# TfoX N-terminal domain: antibody Fv design notes

The target is a TfoX N-terminal domain-containing protein from the Parcubacteria group; the sequence used may be one domain of it. The binder is an antibody Fv, a heavy chain variable domain (HC) paired with a light chain variable domain (LC). Every structure and every binding outcome on this page is computed from models, not measured at the bench. Residues are numbered sequentially along each chain as shown, not by an antibody scheme.

Target sequence: MGVSRASFIKYLESKTAKWPRRHIRHLFGSAGFFYGPKLFAFVMEDSFGIKVPQANRRKLLKERGSLPAGRQVRQFFNAGRPFGRWLEVPLPKTNREAAALVPYFRSAYLLARRGAK

Starting design: VH: EVQLQESGPSLVKPSQTLSLTCSVTGDSITDFRWSWIRKFPGNKLEYMGYIIDGDRTGYHPSLKSRISITRDTSKNQYYLQLNSVTTEDTATYYCARGRLYYWGQGTSVTVSS VL: DIVLTQSPATLSVTPGDSVSLSCRASQSVVDHLHWYQQKSHESPRLLIKYAKELQSGIPSRFSGSGSGTDFTLSINSVETEDFGMYFCQQGLMYPPTFGGGTKLEIK

Structure prediction before any mutation:
């Protein structure tokens, strides 16, 4: 009925399967999504981290800023420091929510591709 | 749902090595971060360290000379070794997953002669 | 390490009272402050994550507030099953650290 962490990972795996040089590895206890050597997203216990262009970052923060607690997008912190363009996003609860996130995964992928030359 | 169960001796003599096992069901230990935490008499909690995939570990600085966390993925278990224990290591020891949302029931360990 | 100071150490109340438990951090943890309940002989149970997010399955009489260095767990109309220990925990910086706890006990 709902979306689990495992089902979300499988969904993303399927939706991104034909993206050139995309591969998925375990990374630090998480499922990491890569373009070549470049990490662009990773799925954790109850959220995922994603690195998107600033425009997408602002859009996500604006669209999710009025949502109830538990569904809000937040700045990703690594070792106590805000980590640039990385955001932490709650896992989707429904297939519709999961589908709405795919464009952000594509933007993160394209950003990683640009950085990898 | 993930379940964690601690096991090991309830009594250890000073200067010996404390060895504990965390048995995990419901998830593979090749996923997530797996932690050890202890609660002292008086209810003080201390994060001890973790293990993740690739057998990478991180330890609390105060324990790094005495602690070892390992795992056996074929048994879906991970382990705590704490060397050269003293009575100050008397505590209830917990295993926990990820961001510490899931904990085992804990196992009480007394260090005494 | 980030030190978390909980107060009071003990709260003695009658069922039906409303209470607030304090947790103060030695430096800002932004909103990375989590609350746990632990009853005798049980594992800690997550109540609130990220200062304000009620965990699934936790009664709505529990709520959290605060950011930065000052945080509060509130229980509206305490029930008998609520007595026990309450801990805060920060997850912003390694290592994660915990408060000393507040014991909620029957008056």

In the starting model, HC covers one side of the site and LC the other. In CDR-H1, HC Asp31 forms a salt bridge with target Arg5, while HC Phe32 packs against target Arg5 and Glu45 and pairs backbone to backbone with target Gly29. In CDR-H2, HC Ile52 and HC Arg56 lie against target Phe28, and the side chain of HC Asp53 hydrogen-bonds to the backbone of target Phe28 and Gly29. CDR-H3 meets an acidic patch: HC Arg97 pairs with target Glu45, HC Arg99 with target Asp46 and Glu88, and HC Tyr101 packs on and hydrogen-bonds to target Asp46. LC Lys49 also reaches Asp46. The rest of LC faces a mixed surface. LC Val30, His32 and Leu92 pack on target Phe77, LC Asp31 and Glu53 form salt bridges with target Arg74, and LC Tyr50 packs on Arg74 and hydrogen-bonds to Glu88.

Each variant below is compared with the running best, which is the starting design until a variant replaces it.

1. The first variant puts serine in place of HC Gly98, in the middle of CDR-H3. The glycine has only marginal contact with target Glu45. The edit is predicted to be harmless, with no real change in either direction, and the starting design stays the running best. Ser98 now packs on Glu45, while HC Asp53 loses its packing on target His26. Serine is small, which probably explains why the loop accommodates it.

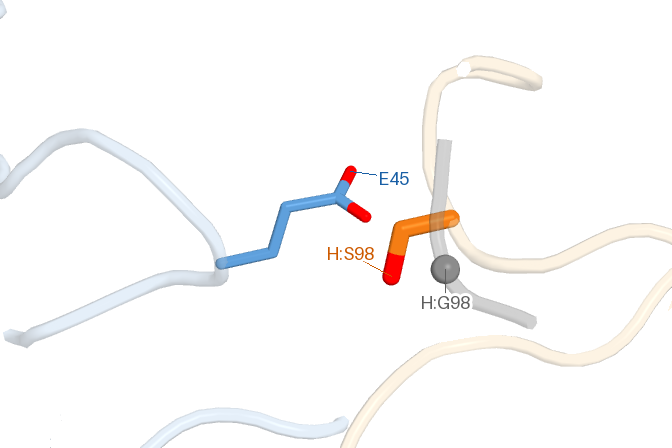
Serine in place of HC Gly98, with the old side chain in gray, the new one in orange and target Glu45 in blue. Dashes in these pictures mark polar contacts in a single prediction; the text follows the consensus of the predictions, so the two can differ.

2. Two LC edits come together here: phenylalanine in place of LC Asp31 in CDR-L1, and arginine in place of LC Tyr50 in CDR-L2. Asp31 holds a salt bridge with target Arg74; Tyr50 packs on the same arginine and hydrogen-bonds to target Glu88. The pair is computed to be unfavorable, and the running best is kept. The model cannot place either new side chain reliably. Removing a negative charge and adding a positive one beside Arg74 may well be the problem, but the two edits cannot be separated.

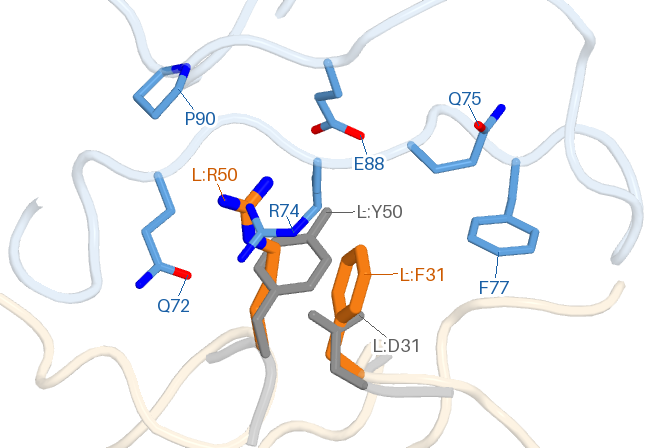
Phenylalanine in place of LC Asp31 and arginine in place of LC Tyr50, laid onto the earlier design's pose, near target Arg74, Phe77 and Glu88.

3. Arginine goes in place of LC Leu92, a CDR-L3 residue that packs on target Phe77 and Gly80. This edit is predicted to be very harmful, so the running best does not change. The new side chain has no dependable position in the model. A likely reason is that a long, charged group is a poor substitute for a nonpolar one against Phe77.

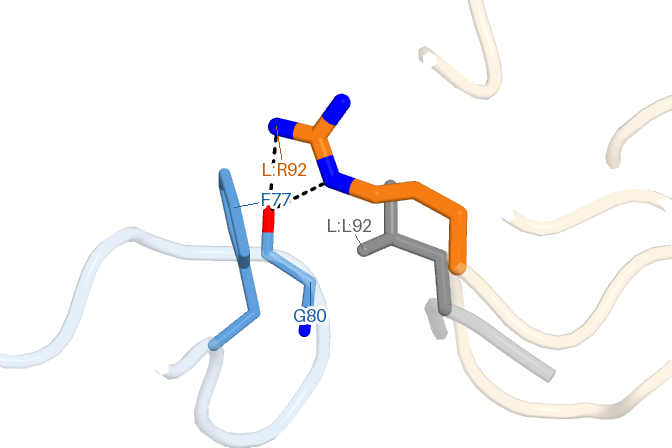
Arginine in place of LC Leu92, shown with target Phe77 and Gly80.

4. Next is proline in place of HC Tyr101, near the end of CDR-H3, where the tyrosine both packs on and hydrogen-bonds to target Asp46. The variant is computed to be unfavorable and is set aside. Pro101 keeps no lasting contact with the target. Nearby, HC Arg97 loses its salt bridge with target Glu45 and LC Glu53 its packing on target Ala69, though HC Arg99 gains packing on target Met44. Proline cannot supply tyrosine's hydroxyl or its aromatic ring, which probably accounts for the lost contacts with Asp46.

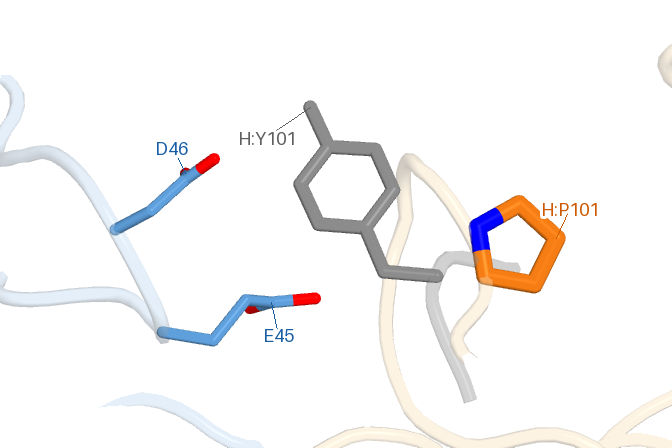
Proline in place of HC Tyr101, shown with target Glu45 and Asp46.

5. The same position is tested with phenylalanine in place of HC Tyr101. This keeps the ring and removes only the hydroxyl, the part of the side chain able to hydrogen-bond to target Asp46. The prediction is very harmful, and the running best stands. No reliable placement emerges for Phe101. The missing hydroxyl is the obvious suspect, although it does not explain why phenylalanine ranks below proline.

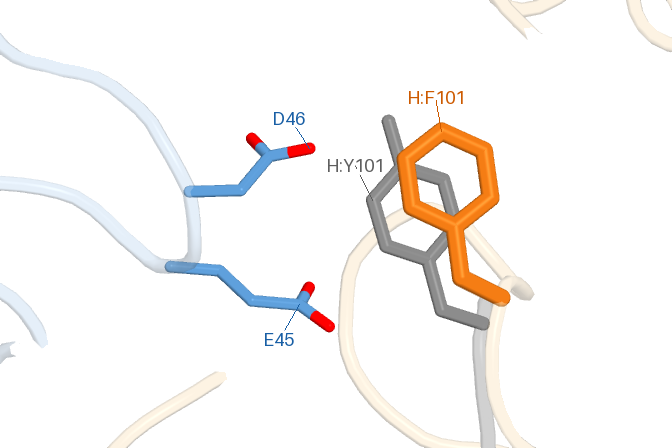
Phenylalanine in place of HC Tyr101, shown with target Glu45 and Asp46.

6. Leucine is placed in place of HC Phe32 in CDR-H1. The phenylalanine packs on target Arg5 and Glu45, and its backbone pairs with that of target Gly29. The edit is computed to be favorable, and this variant becomes the running best. Leu32 makes the same listed contacts as Phe32, so the contacts do not explain the gain. A smaller nonpolar side chain may simply fit better here.

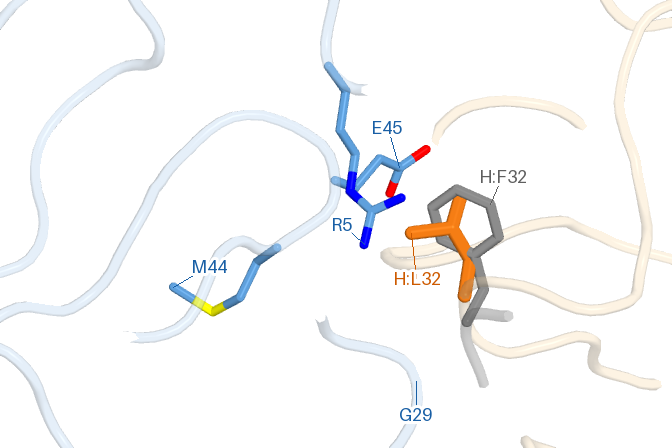
Leucine in place of HC Phe32, shown with target Arg5, Gly29, Met44 and Glu45.

7. Two positively charged residues change at once: glutamate in place of HC Arg99 and asparagine in place of LC Lys49. Arg99 forms salt bridges with target Asp46 and Glu88, plus a backbone hydrogen bond to target Glu45; Lys49 forms a salt bridge with Asp46. Together the edits are predicted to be very harmful, and HC Leu32 remains the only change carried forward. Neither new side chain is placed with confidence. Losing positive charge opposite an acidic patch likely matters, but the pair does not show how much each edit contributes.

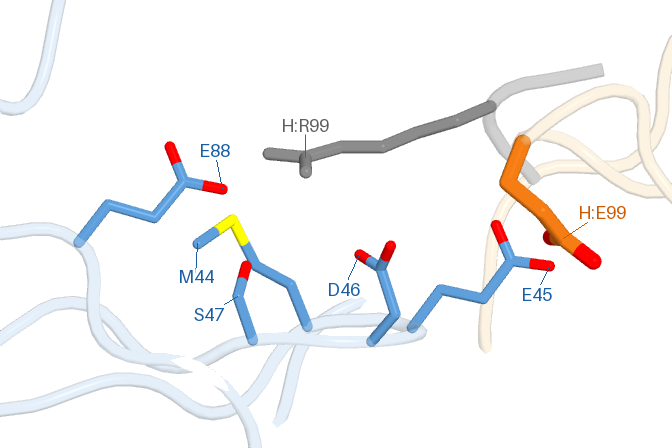
Glutamate in place of HC Arg99, laid onto the earlier design's pose, near target Glu45, Asp46 and Glu88.

8. Lysine replaces arginine in this variant, in place of HC Arg56 in CDR-H2. In the running best, that arginine only grazes target Phe28. The swap is predicted to be harmless, and the running best is retained. Lys56 holds no steady contact with the target. Since the original contact is slight and the positive charge is kept, there is probably little to lose.

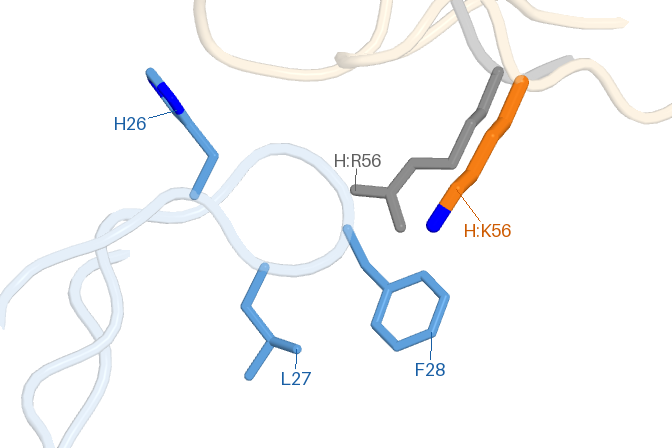
Lysine in place of HC Arg56, shown with target His26, Leu27 and Phe28.

9. LC Tyr50 is edited alone this time, with isoleucine in place of Tyr50. The tyrosine packs on target Arg74 and hydrogen-bonds to target Glu88. Overall the edit is computed to be neutral, neither favorable nor unfavorable, and it is not carried forward. Ile50 has only light contact with Arg74 and no hydrogen bond to Glu88, while LC Lys52 gains packing on target Ala69. That new contact may offset part of the loss.

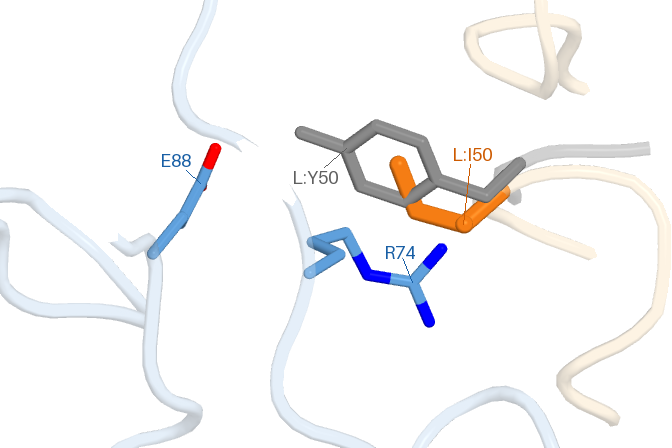
Isoleucine in place of LC Tyr50, shown with target Arg74 and Glu88.

10. Back in CDR-H1, asparagine goes in place of HC Leu32, which packs on target Arg5 and Glu45 and pairs through its backbone with target Gly29. The variant is computed to be strongly unfavorable, and Leu32 stays. Asn32 keeps the backbone pairing but loses the packing, and LC Glu53 loses its packing on target Gly70. The likely reason is that a polar side chain cannot replace leucine's nonpolar contact.

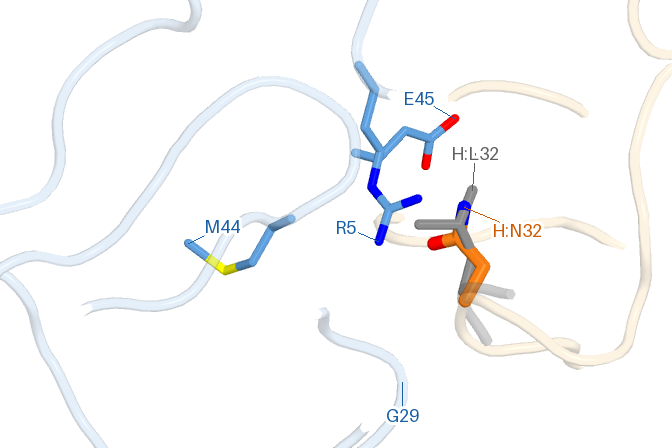
Asparagine in place of HC Leu32, shown with target Arg5, Gly29, Met44 and Glu45.

11. This variant combines histidine in place of HC Arg97 with glutamate in place of LC Leu92. Arg97 forms a salt bridge with target Glu45, and Leu92 packs on target Phe77 and Gly80. The combination is predicted to be very harmful and is dropped. Both new side chains lack a trustworthy position. A weakened charge pair on one side and a charged group against Phe77 on the other could each contribute, and the result does not divide the blame.

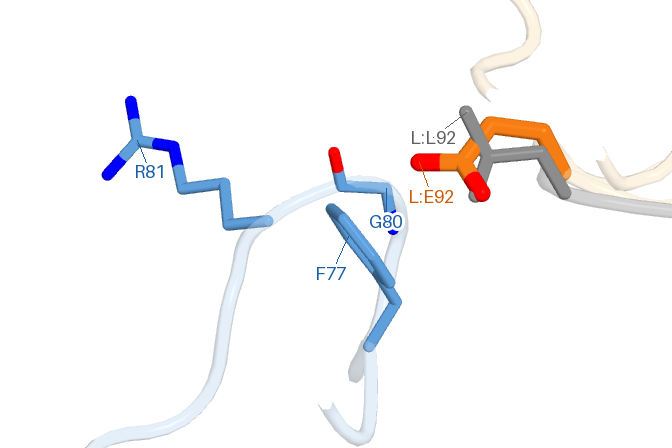
Glutamate in place of LC Leu92, laid onto the earlier design's pose, near target Phe77, Gly80 and Arg81.

12. Aspartate in place of HC Leu32 tests a negative charge where leucine packs on target Arg5 and Glu45 and pairs with target Gly29. It is computed to be strongly unfavorable, and the running best is unchanged. The model gives Asp32 no reliable position. As with asparagine, the probable cause is the loss of a nonpolar side chain; target Arg5 nearby does not rescue the acid.

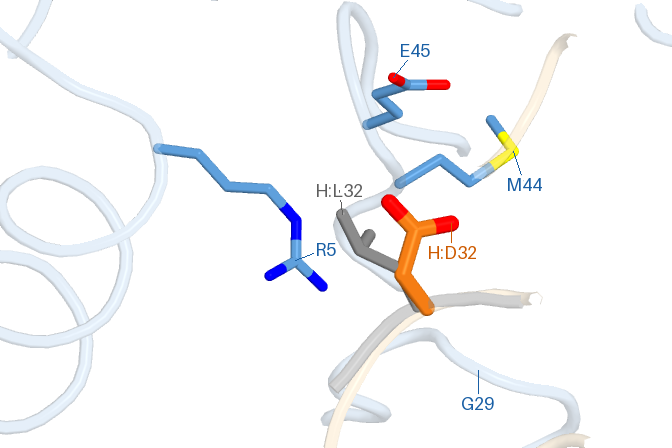
Aspartate in place of HC Leu32, laid onto the earlier design's pose, near target Arg5, Gly29, Met44 and Glu45.

13. Here methionine goes in place of HC Gly98 and lysine in place of LC Leu92. Gly98 has marginal contact with target Glu45, while Leu92 packs on target Phe77 and Gly80. The two edits together are predicted to be very harmful, and neither is kept. The whole binding pose changes: Met98 packs on target Phe42 and Met44, while Lys92 has only slight contact with Phe77 and Gly80. Extra bulk in CDR-H3 and a charge against Phe77 are both plausible causes, and this variant does not separate them.

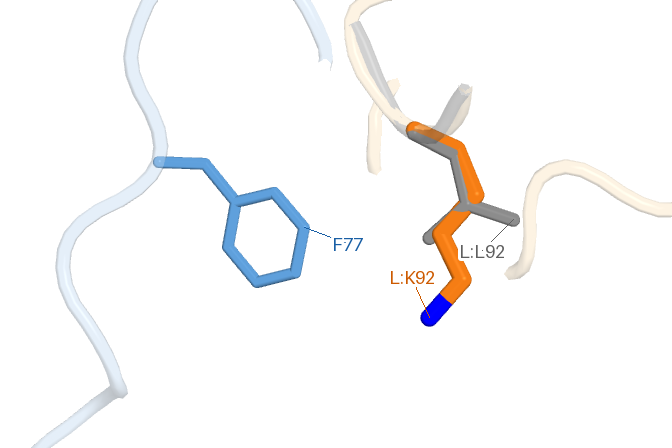
Lysine in place of LC Leu92 near target Phe77, with the old binder laid onto the new pose.

14. Lysine is put in place of HC Arg99, the CDR-H3 residue that forms salt bridges with target Asp46 and Glu88 and a backbone hydrogen bond to target Glu45. The edit is predicted to be harmless; it ranks level with the running best and does not replace it. Lys99 keeps all of these contacts and adds a hydrogen bond to target Ser47. The shared positive charge is the likely reason the swap is tolerated.

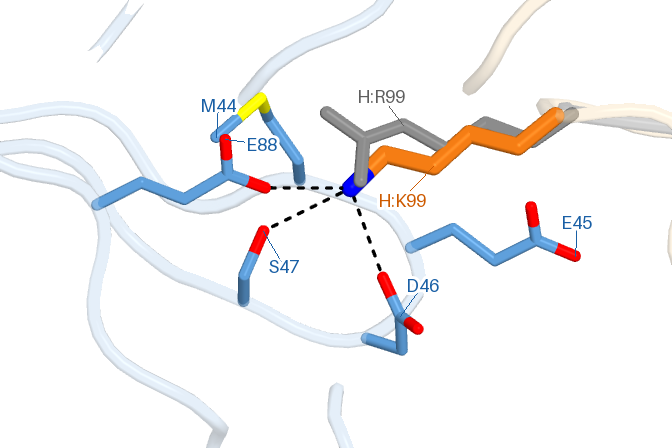
Lysine in place of HC Arg99, shown with target Glu45, Asp46, Ser47 and Glu88.

15. Two trimming edits are made together: valine in place of HC Ile52 in CDR-H2 and glycine in place of LC Met93 in CDR-L3. Ile52 packs on target Phe28; Met93 touches target Ala79 and Gly80 only lightly. The pair is computed to be favorable, and this variant becomes the running best, with both edits carried forward alongside HC Leu32. Val52 packs on target Gly29 as well as Phe28, HC Asp53 gains packing on Phe28, and Gly93 keeps the light contacts of Met93. The added contacts are all on the HC side, but that does not prove valine alone is responsible.

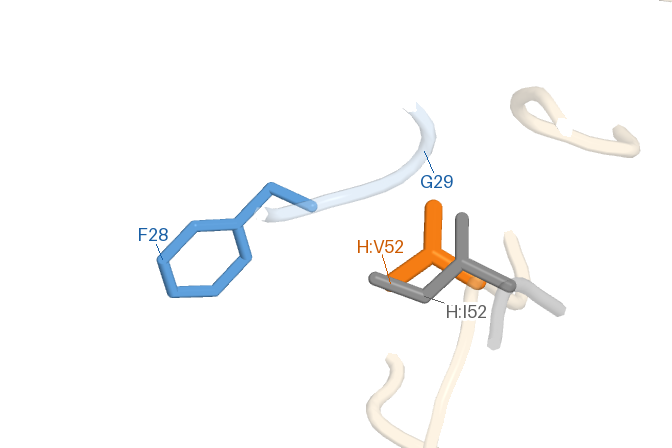
Valine in place of HC Ile52, shown with target Phe28 and Gly29.

16. Two earlier residues return, with phenylalanine in place of HC Leu32 and methionine in place of LC Gly93. Leu32 packs on target Arg5 and Glu45 and pairs with target Gly29; Gly93 lightly touches target Ala79 and Gly80. Together they are computed to be unfavorable, so leucine and glycine stay. Phe32 keeps every contact of Leu32, but Met93 touches only Gly80, HC Val52 loses its packing on Gly29, and HC Arg99 loses a hydrogen bond to target Ser47. This agrees with the earlier preference for leucine, without showing what methionine adds to the harm.

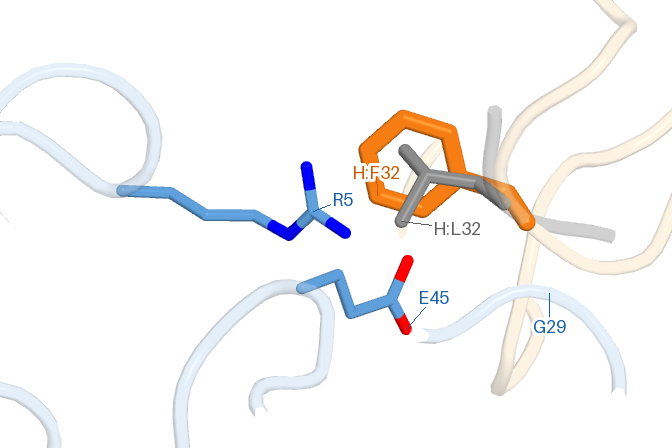
Phenylalanine in place of HC Leu32, shown with target Arg5, Gly29 and Glu45.

17. Aspartate goes in place of HC Tyr101, which still packs on and hydrogen-bonds to target Asp46. The edit is predicted to be very harmful, and the tyrosine is retained. Asp101 has no confident placement. Setting one negative charge near another is the likely fault.

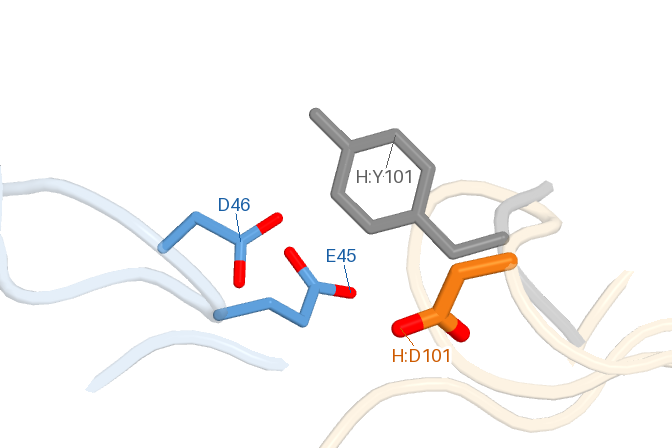
Aspartate in place of HC Tyr101, shown with target Glu45 and Asp46.

18. Leucine is tried in place of HC Gly98, whose contact with target Glu45 is marginal. The variant is computed to be strongly unfavorable, and the running best holds. Leu98 finds no steady contact. HC Val52 loses its packing on target Gly29 and HC Asp53 its packing on target His26, although LC Glu53 regains a salt bridge with target Arg74. Leucine is much larger than glycine or serine, so its bulk probably disturbs the way HC sits.

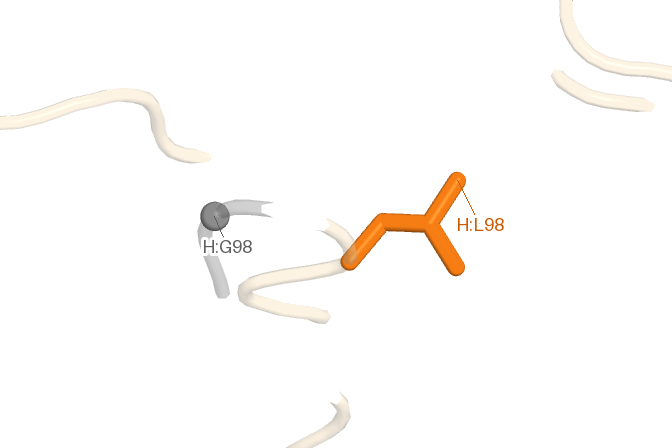
Leucine in place of HC Gly98, with the old binder laid onto the new pose and no target residue close enough to be drawn.

The overall best is therefore the variant from paragraph 15, which carries HC Leu32, HC Val52 and LC Gly93. It is predicted to be far more favorable than the starting design, and its modelled interface is held with moderate confidence.

Final design: VH: EVQLQESGPSLVKPSQTLSLTCSVTGDSITDLRWSWIRKFPGNKLEYMGYIVDGDRTGYHPSLKSRISITRDTSKNQYYLQLNSVTTEDTATYYCARGRLYYWGQGTSVTVSS VL: DIVLTQSPATLSVTPGDSVSLSCRASQSVVDHLHWYQQKSHESPRLLIKYAKELQSGIPSRFSGSGSGTDFTLSINSVETEDFGMYFCQQGLGYPPTFGGGTKLEIK

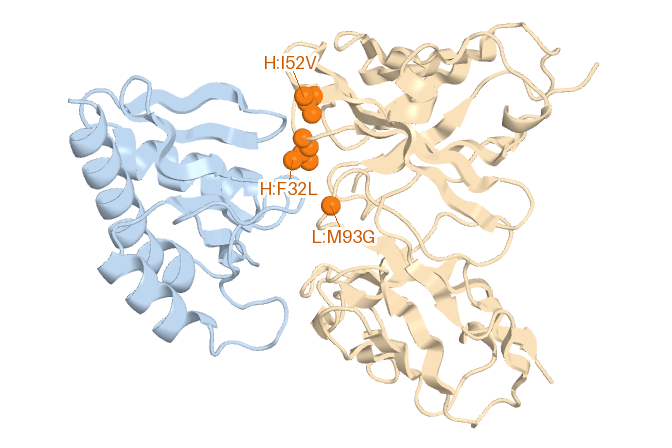
The whole final complex, with the target in pale blue, the binder in pale orange and the side chains that differ from the start as orange spheres.

What this target wants, as far as the predictions show, is a binder that matches its charges in CDR-H3 and keeps nonpolar contacts on both flanks. At HC 32, beside target Arg5 and Glu45, the predictions favor leucine over phenylalanine and disfavor asparagine and aspartate. At HC 101, next to target Asp46, tyrosine is preferred to proline, phenylalanine and aspartate, which suggests that its ring and hydroxyl are both useful. At HC 99, facing target Asp46 and Glu88, a positive charge is favored, and arginine and lysine rank alike. Glutamate there looks like a poor choice, though it was tried only together with the loss of LC Lys49.

HC 98 should stay small. Glycine and serine rank alike and leucine is strongly disfavored; methionine also fared badly, but alongside another edit. At LC 92, against target Phe77, leucine is best kept. Arginine alone is predicted to be very harmful, and lysine and glutamate did no better in combined variants. HC 56 and LC 50 are more forgiving, accepting lysine and isoleucine respectively, although arginine at LC 50 ranked worse when LC Asp31 was also lost. Valine at HC 52 and glycine at LC 93 are favored as a pair, and their separate contributions remain unknown.